A nanobody against ribosomal RNA small subunit methyltransferase G

A threonine at the end of a helix offered the starting nanobody both a backbone to hydrogen-bond with and a side chain to pack around. It belonged to the target, ribosomal RNA small subunit methyltransferase G from flowering plants (Mesangiospermae). Every structure and outcome described here was computed, and none was measured.

Target sequence: MNLTATKEADEVMERHIEDSLAILPPIKTCYNLHSSDLFDHINLIDVGSGAGLPGLVLAIACPDWRVTLLESINKRCVFLEHVVNVTGLTNVKIVRGRAESCGHDVMYREKFDVAIARAVAEMRVLAEYCLPLVRIGGLFVAAKGHDPKEEVQNAENAVRLLGGSILQISPVDSHSPYGQRTTVVCRKDRSTPQKYPREAGTPAKLPL

Starting nanobody: EVQLVESGGGLVQAGGSLRLSCVASGIIGSFYFSAWYRQPPGNERDWVATIVGYLTKYADSVKGRFTVSRDNAKNTLYLQMNSLEPEDTATYYCWDLFGKIWGQGTLVTVSS

This is the structural model for those sequences.
Amino acid sequence: MNLTATKEADEVMERHIEDSLAILPPIKTCYNLHSSDLFDHINLIDVGSGAGLPGLVLAIACPDWRVTLLESINKRCVFLEHVVNVTGLTNVKIVRGRAESCGHDVMYREKFDVAIARAVAEMRVLAEYCLPLVRIGGLFVAAKGHDPKEEVQNAENAVRLLGGSILQISPVDSHSPYGQRTTVVCRKDRSTPQKYPREAGTPAKLPL
Amino acid sequence: EVQLVESGGGLVQAGGSLRLSCVASGIIGSFYFSAWYRQPPGNERDWVATIVGYLTKYADSVKGRFTVSRDNAKNTLYLQMNSLEPEDTATYYCWDLFGKIWGQGTLVTVSS
Repeated sequence: MNLTATKEADEVMERHIEDSLAILPPIKTCYNLHSSDLFDHINLIDVGSGAGLPGLVLAIACPDWRVTLLESINKRCVFLEHVVNVTGLTNVKIVRGRAESCGHDVMYREKFDVAIARAVAEMRVLAEYCLPLVRIGGLFVAAKGHDPKEEVQNAENAVRLLGGSILQISPVDSHSPYGQRTTVVCRKDRSTPQKYPREAGTPAKLPL
Repeated sequence: EVQLVESGGGLVQAGGSLRLSCVASGIIGSFYFSAWYRQPPGNERDWVATIVGYLTKYADSVKGRFTVSRDNAKNTLYLQMNSLEPEDTATYYCWDLFGKIWGQGTLVTVSS
């Protein structure tokens, strides 16, 4: 085995955990300024959780929160259930599904204080996945890796159409060799129009 | 292939202390999102402690008595167990999020 390649893989995993923790300060700041609810009992959904970051890390850091991990791939959901069991997490729920479907489900639509997604798609697409899940007065949080200013500007219309507004683009403390990490925070100002999210696959193929 | 190896178990009187170690065999094994769990004889596994970055979380039954920690320079995860009780008798296992193969565990026996 190449020692250097193995060491680099470990450093990438350490970075993912640090990046997950770095999301909390911008969320707290924006929530305290723009919500009447207490920050200590947040109902959060992590959209497209994958390996469960940032959601699992946030669930440990914030034991009074309820954290939903939304993941469409069954094998990933089985892995996430295992992690929850072996780590003693009692505040985490795994939901198998697509964001486009959950965004129309009365059990999930506009029920969350915070919806968060890592940079698995451009901002316009993440906004369509996440904002329909956020209650009025809640937050959509995108965890972006690179300087996202142009991407965020390009998403302003989509965010507005989905009922939101961009509050803050916050650089986070980072030891990444890949440059500055950034958290983008949007507020849900009004209900998302019923036509959003559009059918599965459409947001990615034809971003708003 | 990275295998976890637990050690430090043994026989101890109630009220005593032990420190368990977990190392990753092979070249690299960081413990950034890790846990300890235990299996009492003839019973189901119990979660004991979790460590993620600098955050720690403990089962109610061990709070104040056990401490999870790690030494990144040695690629070692630790469980310091103080004020041991007979109910702490179990085989102890470590776990890590990022793909390490589980080990055989280390037996802790607490006698009254």

Residues are numbered sequentially along each chain, without an antibody numbering scheme. The threonine, target Thr87, was held by the binder's Phe33, Ala35, Trp47 and Thr50, with Trp95 spanning it and the nearby target residues His82, Val83 and Val86. Beside it lay a nonpolar patch formed by the target's Ile17, Leu56, Val57 and Ile60, and beyond that its acidic Asp10 and Glu14. Each round edited the reference, the best binder up to that point, and was judged against it.

Round 1. Phe98Trp enlarged a CDR3 residue that packed on target Met13. The best guess from the models was that it left binding about unchanged. Tryptophan rested on the same methionine and found no new partner, so the extra ring surface apparently went unused. The edit was not kept.

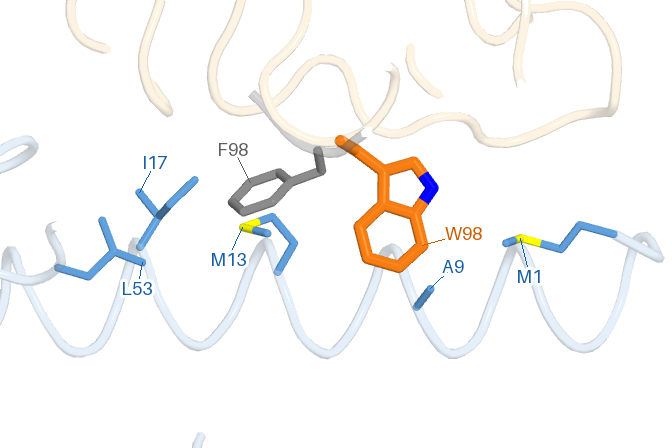
Phe98Trp near target Met13, Ile17 and Leu53, with the old side chain gray, the new one orange and target residues blue. The close-ups each come from a single predicted structure, whose polar contacts are dashed; a bond that most other predictions lack is treated as absent in the text.

Round 2. Leu97Tyr replaced a CDR3 leucine lying against the target's Phe79 and Val83. The predicted outcome was a gain in binding. Tyrosine still packed on Phe79 and also reached target Ala51, touching it and hydrogen-bonding to its backbone, although binder Phe33 lost contact with target Val57. A longer, polar-tipped ring probably suited a spot where nonpolar surface adjoined an available backbone group. This variant became the reference.

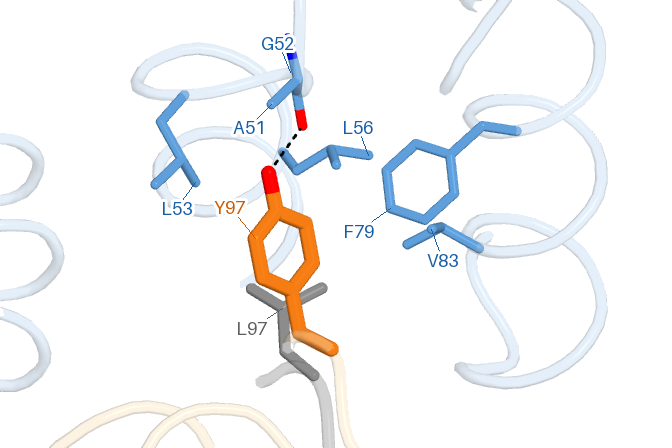
Leu97Tyr among target Ala51, Leu53, Phe79 and Val83.

Round 3. Gly53Val added a side chain in CDR2, where glycine had only grazed target Ile17. Where this edit was made, modelled affinity was essentially preserved. Valine packed on target Leu21, but that contact, perhaps too peripheral, brought no clear benefit. The reference stood.

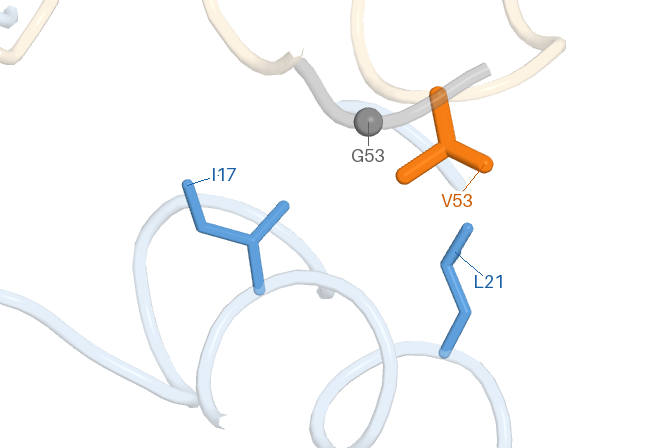
Gly53Val beside target Ile17 and Leu21.

Round 4. Ile28Phe, Tyr54Leu and Lys57Ser came together. In the reference, Ile28 packed on target Met13, Tyr54 packed on target Leu21, and Lys57 brushed target Gly88. Swapping them in left a much weaker predicted binder, which was discarded. Phe28 merely skimmed the target's Thr6 and Asp10, positions 54 and 57 had no lasting partners, and binder Tyr97 stopped packing on target Ala51. These scattered losses may have added up, but no edit could be singled out.

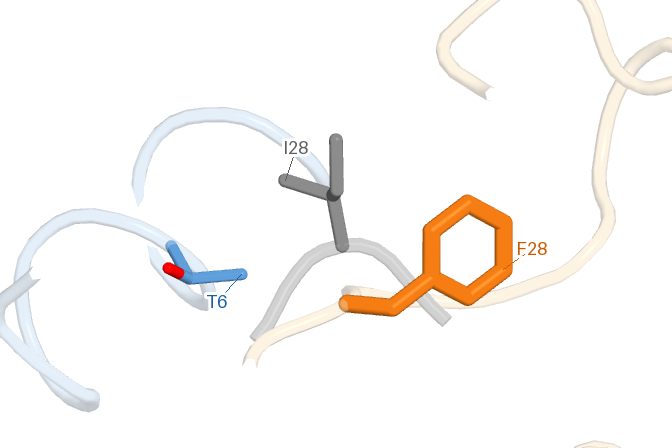
Ile28Phe near target Thr6, with the old binder superposed on the new pose.

Round 5. Gly26Ser, Ile28Leu and Val52Thr altered a glycine at the fringe of target Met1, the isoleucine on target Met13, and a valine set against the target's Ile17, Val57 and Ile60. Next to the reference, the variant was predicted to bind far worse, and it was dropped. It could not be placed reliably on the target. Threonine resembles valine in shape, but its hydroxyl may have been costly in such nonpolar surroundings; the other edits could also have contributed.

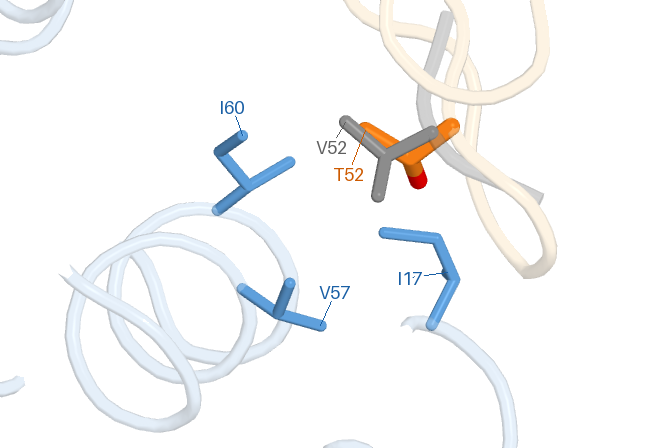
Val52Thr by target Ile17, Val57 and Ile60, with the variant superposed on the reference pose.

Round 6. Gly26Ala, Ser30Asp and Phe33Lys all fell in CDR1. Gly26 lay near target Met1, Ser30 touched target Asp10, and Phe33 packed on the target's Ile17, Leu56, Ile60 and Thr87. The models suggested that the edits weakened binding greatly, and the reference stayed. No dependable pose emerged. An acid facing another acid and a charge in a nonpolar hollow were both plausible causes.

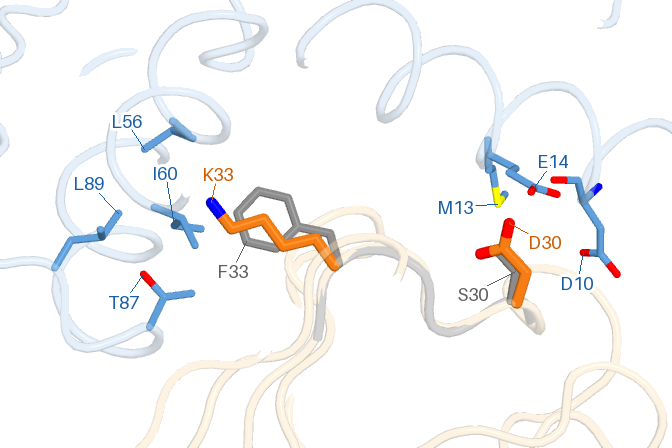
Phe33Lys and Ser30Asp near target Asp10, Leu56, Ile60 and Thr87, with the variant superposed on the reference pose.

Round 7. Gly26Asp, Phe33Ile and Tyr97Phe changed the same glycine and phenylalanine, along with the tyrosine bonded to the backbone of target Ala51. The computed outcome was a large loss of binding, and none was kept. The binding mode was left uncertain. Phenylalanine at 97 lacks the hydroxyl for that bond, and isoleucine at 33 lacks a ring, so either might have mattered, as might the added charge.

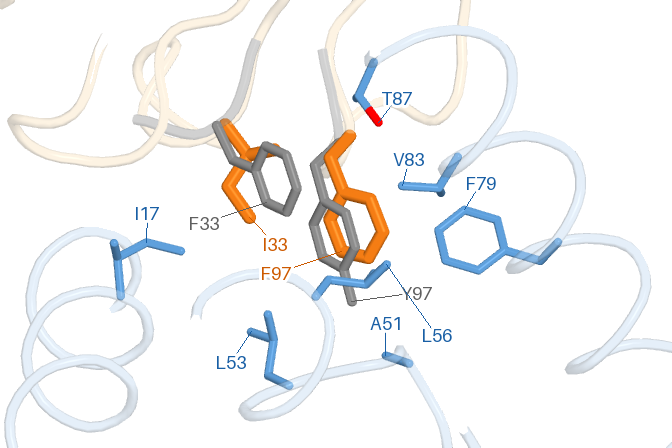
Tyr97Phe and Phe33Ile near target Ala51, Leu56 and Phe79, with the variant superposed on the reference pose.

Round 8. Ser30Gly, Tyr32Trp and Phe33Leu replaced the serine on target Asp10, a tyrosine that packed on the target's Met13 and Glu14 and hydrogen-bonded to the latter, and the phenylalanine in the hollow. With these edits, predicted affinity fell steeply, and they were set aside. Trp32 hydrogen-bonded to Asp10 and covered Met13 and Glu14, while binder Tyr37 and Lys100 found new contacts. However, Gly30 hardly reached Asp10, Leu33 only brushed the target's Leu53 and Thr87, and binder Ala35 left Thr87. Gains at the rim seemingly could not offset a poorly filled centre.

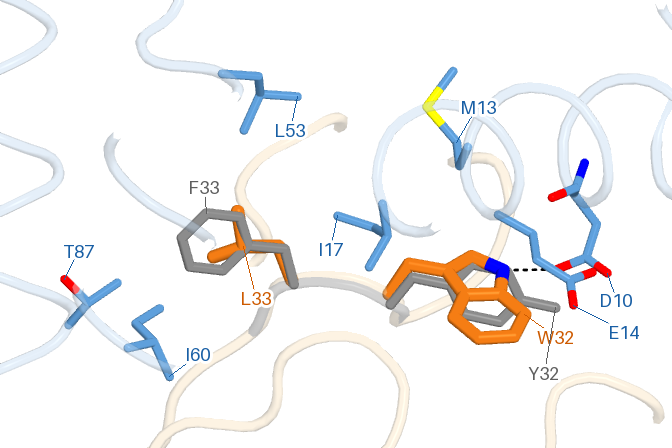
Tyr32Trp and Phe33Leu near target Asp10, Met13, Glu14, Leu53 and Thr87.

Round 9. Leu55Lys changed a CDR2 leucine resting on target Ala61. The swap left a far weaker binder in the prediction and was not retained. The model no longer settled on a trustworthy pose. Because the edit stood alone, it suggested that this modest nonpolar contact tolerated a long, charged side chain poorly.

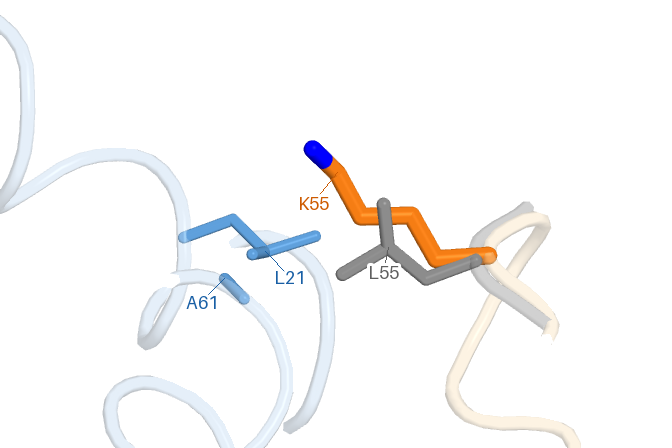
Leu55Lys by target Leu21 and Ala61, with the variant superposed on the reference pose.

Round 10. Tyr32Trp, Trp95Gly and Tyr97Arg replaced the binder's aromatic partners for target Glu14, for the helix from His82 to Thr87, and for Ala51 and Phe79, respectively. Against the reference, the variant was expected to bind much worse, and it was abandoned. No credible complex was obtained. Glycine probably left a void where the indole had packed and hydrogen-bonded to target His82, while arginine brought charge to a largely nonpolar spot.

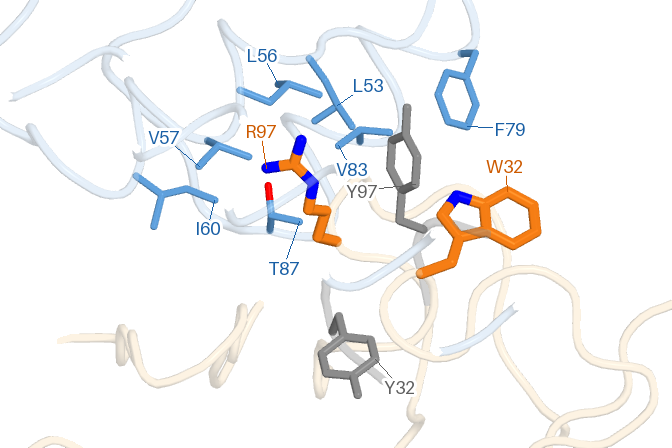
Tyr97Arg and Tyr32Trp with target Leu53, Leu56, Phe79 and Val83, the variant superposed on the reference pose.

Round 11. Ser30Arg, Thr50Leu and Tyr54Trp enlarged the serine on target Asp10, a threonine hydrogen-bonded to the backbone of target Thr87, and the tyrosine on target Leu21. The calculations indicated that the set weakened binding, so the reference held. Arg30 formed a salt bridge with Asp10 and Trp54 stayed on Leu21. Leu50 packed on the target's Ile60 and Thr87 but could not supply the hydrogen bond, and binder Ala35 lost Thr87. Disturbing that anchor may have outweighed the salt bridge and other new packing.

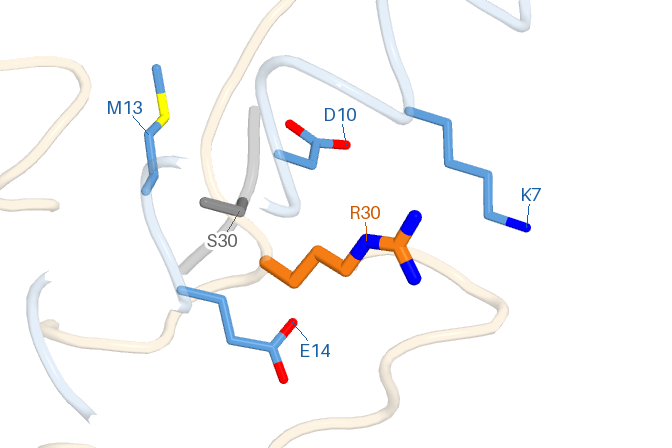
Ser30Arg near target Lys7, Asp10, Met13 and Glu14.

Round 12. Tyr32Leu, Tyr54Leu and Lys57Arg replaced the tyrosine on the target's Met13 and Glu14, the tyrosine on its Leu21, and the lysine near its Gly88. The modelled outcome was a gain in binding, making this the reference. Leu32 gave up the hydrogen bond but packed across the target's Asp10, Met13 and Glu14, while Arg57 lightly touched a stretch including its Ile60, Pro63 and Gly88. Leu54 had no lasting contact, and binder Phe33 and Tyr97 shed some packing. The contacts did not readily explain the gain, but Tyr54Leu, also present in round 4, was evidently tolerable in this company.

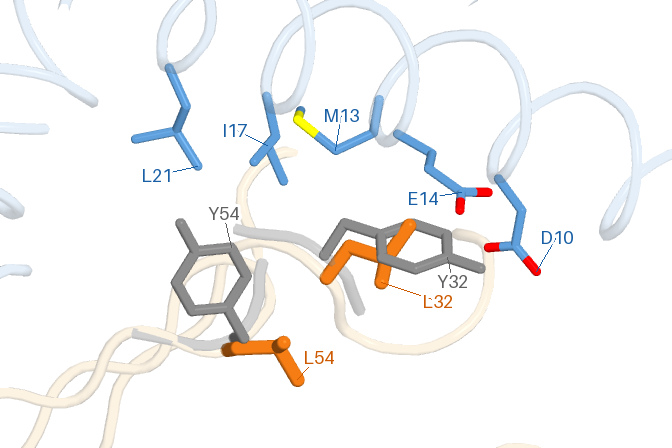
Tyr32Leu and Tyr54Leu with target Asp10, Met13, Glu14 and Leu21.

Round 13. Ile27Leu, Ser30Ala and Arg57Asn altered an isoleucine on the target's Ala5 and Thr6, a serine now hydrogen-bonded to target Asp10 through both backbone and side chain, and the newly placed arginine. Where these edits were made, predicted affinity slipped, and they were not kept. Leu27 and Ala30 disengaged, and Asn57 only grazed target Ile60. Binder Gly29 picked up a backbone bond to Asp10 and Phe33 regained some packing, apparently too little to compensate.

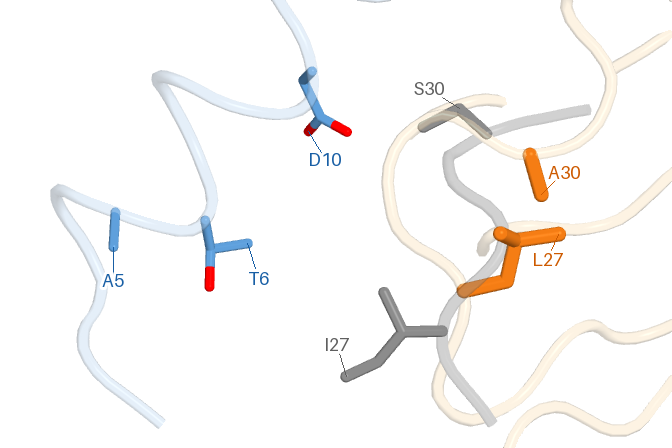
Ile27Leu and Ser30Ala beside target Ala5, Thr6 and Asp10.

Round 14. Phe33Val shrank the residue that now packed on the target's Met13, Leu56 and Ile60. Swapping in valine gave a much weaker predicted binder, and the reference was retained. The variant had no reliable pose. This isolated edit implied that being nonpolar was not enough, and that the hollow needed the ring's size and reach, consistent with rounds 6 to 8.

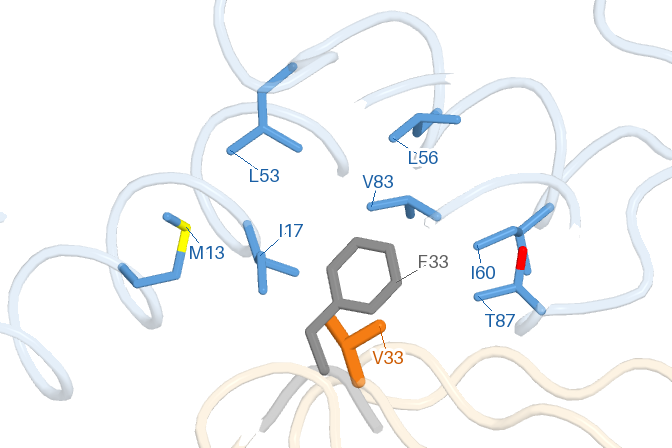
Phe33Val amid target Met13, Leu56 and Ile60, with the variant superposed on the reference pose.

Round 15. Gly29His, Ser30Arg and Phe98Asn changed a glycine skimming the target's Ala9 and Asp10, the serine bonded to Asp10, and the phenylalanine on target Met13. Next to the reference, the variant was computed to bind better, and it took over that role. Arg30 kept the backbone bond to Asp10, packed on it, and formed a salt bridge with target Glu14, while His29 and Asn98 made only glancing contacts. Binder Arg57 now hydrogen-bonded to the backbone of target Ile60, and Ile27 reached target Met1. Charge pairing plausibly helped, this time with Thr50 intact, though Ser30Arg was never tested alone.

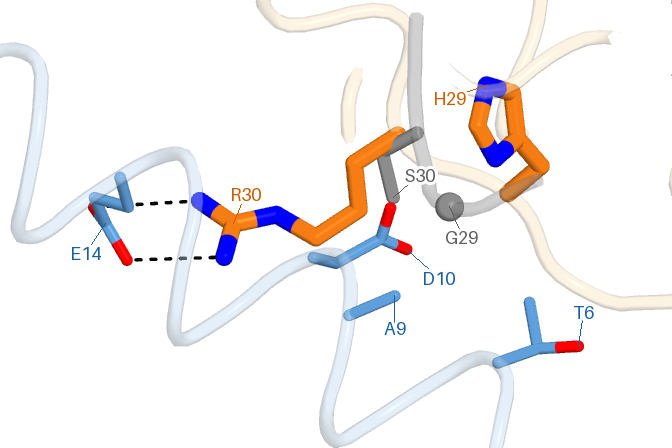
Ser30Arg and Gly29His with target Thr6, Ala9, Asp10 and Glu14.

Round 16. Phe33Leu, Leu55Val and Lys100Gln edited the ring in the hollow, the leucine on the target's Ile60 and Ala61, and a lysine with no regular partner. The best estimate was that they weakened binding sharply, and they were discarded. Val55 kept the leucine's contacts and Gln100 gained target Phe79, but Leu33 retained only Ile60, and binder Arg30 and Leu32 let go of target Asp10. As in round 8, a smaller residue at 33 probably undermined the seating of CDR1.

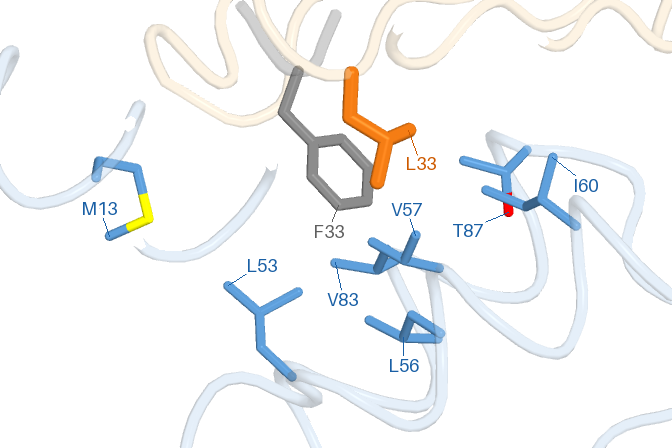
Phe33Leu among target Met13, Leu56 and Ile60.

The best design was that of round 15, carrying Gly29His, Ser30Arg, Tyr32Leu, Tyr54Leu, Lys57Arg, Leu97Tyr and Phe98Asn. It was predicted to bind far better than the starting nanobody, with a confidently modelled interface.

Final nanobody: EVQLVESGGGLVQAGGSLRLSCVASGIIHRFLFSAWYRQPPGNERDWVATIVGLLTRYADSVKGRFTVSRDNAKNTLYLQMNSLEPEDTATYYCWDYNGKIWGQGTLVTVSS

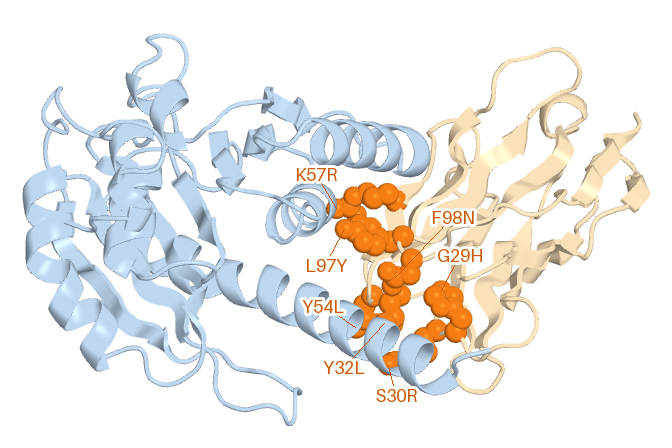
The whole final complex, with the target pale blue, the binder pale orange and side chains that differ from the start as orange spheres.

The predictions favored a well-filled nonpolar centre: binder Phe33 against the target's Met13, Leu56 and Ile60, with hydrophobic residues at 52 and 55 beside it. They favored a hydroxyl-bearing ring at 97, able to pack on target Phe79 and bond to the backbone of target Ala51. Binder Trp47 and Thr50, bonded to the backbone of target Thr87, persisted in every reference, as did Trp95 on the same helix. On evidence from combined edits only, the edges suited arginine at 30 by the target's Asp10 and Glu14, leucine at 32, and arginine at 57 by its Ile60. Extra bulk at 53 or 98 offered no predicted benefit. The clearest things to avoid were a small side chain at 33 and lysine at 55; less certainly, the models disfavored polar groups at 33 or 52, an acid at 30, and removal of Thr50 or Trp95.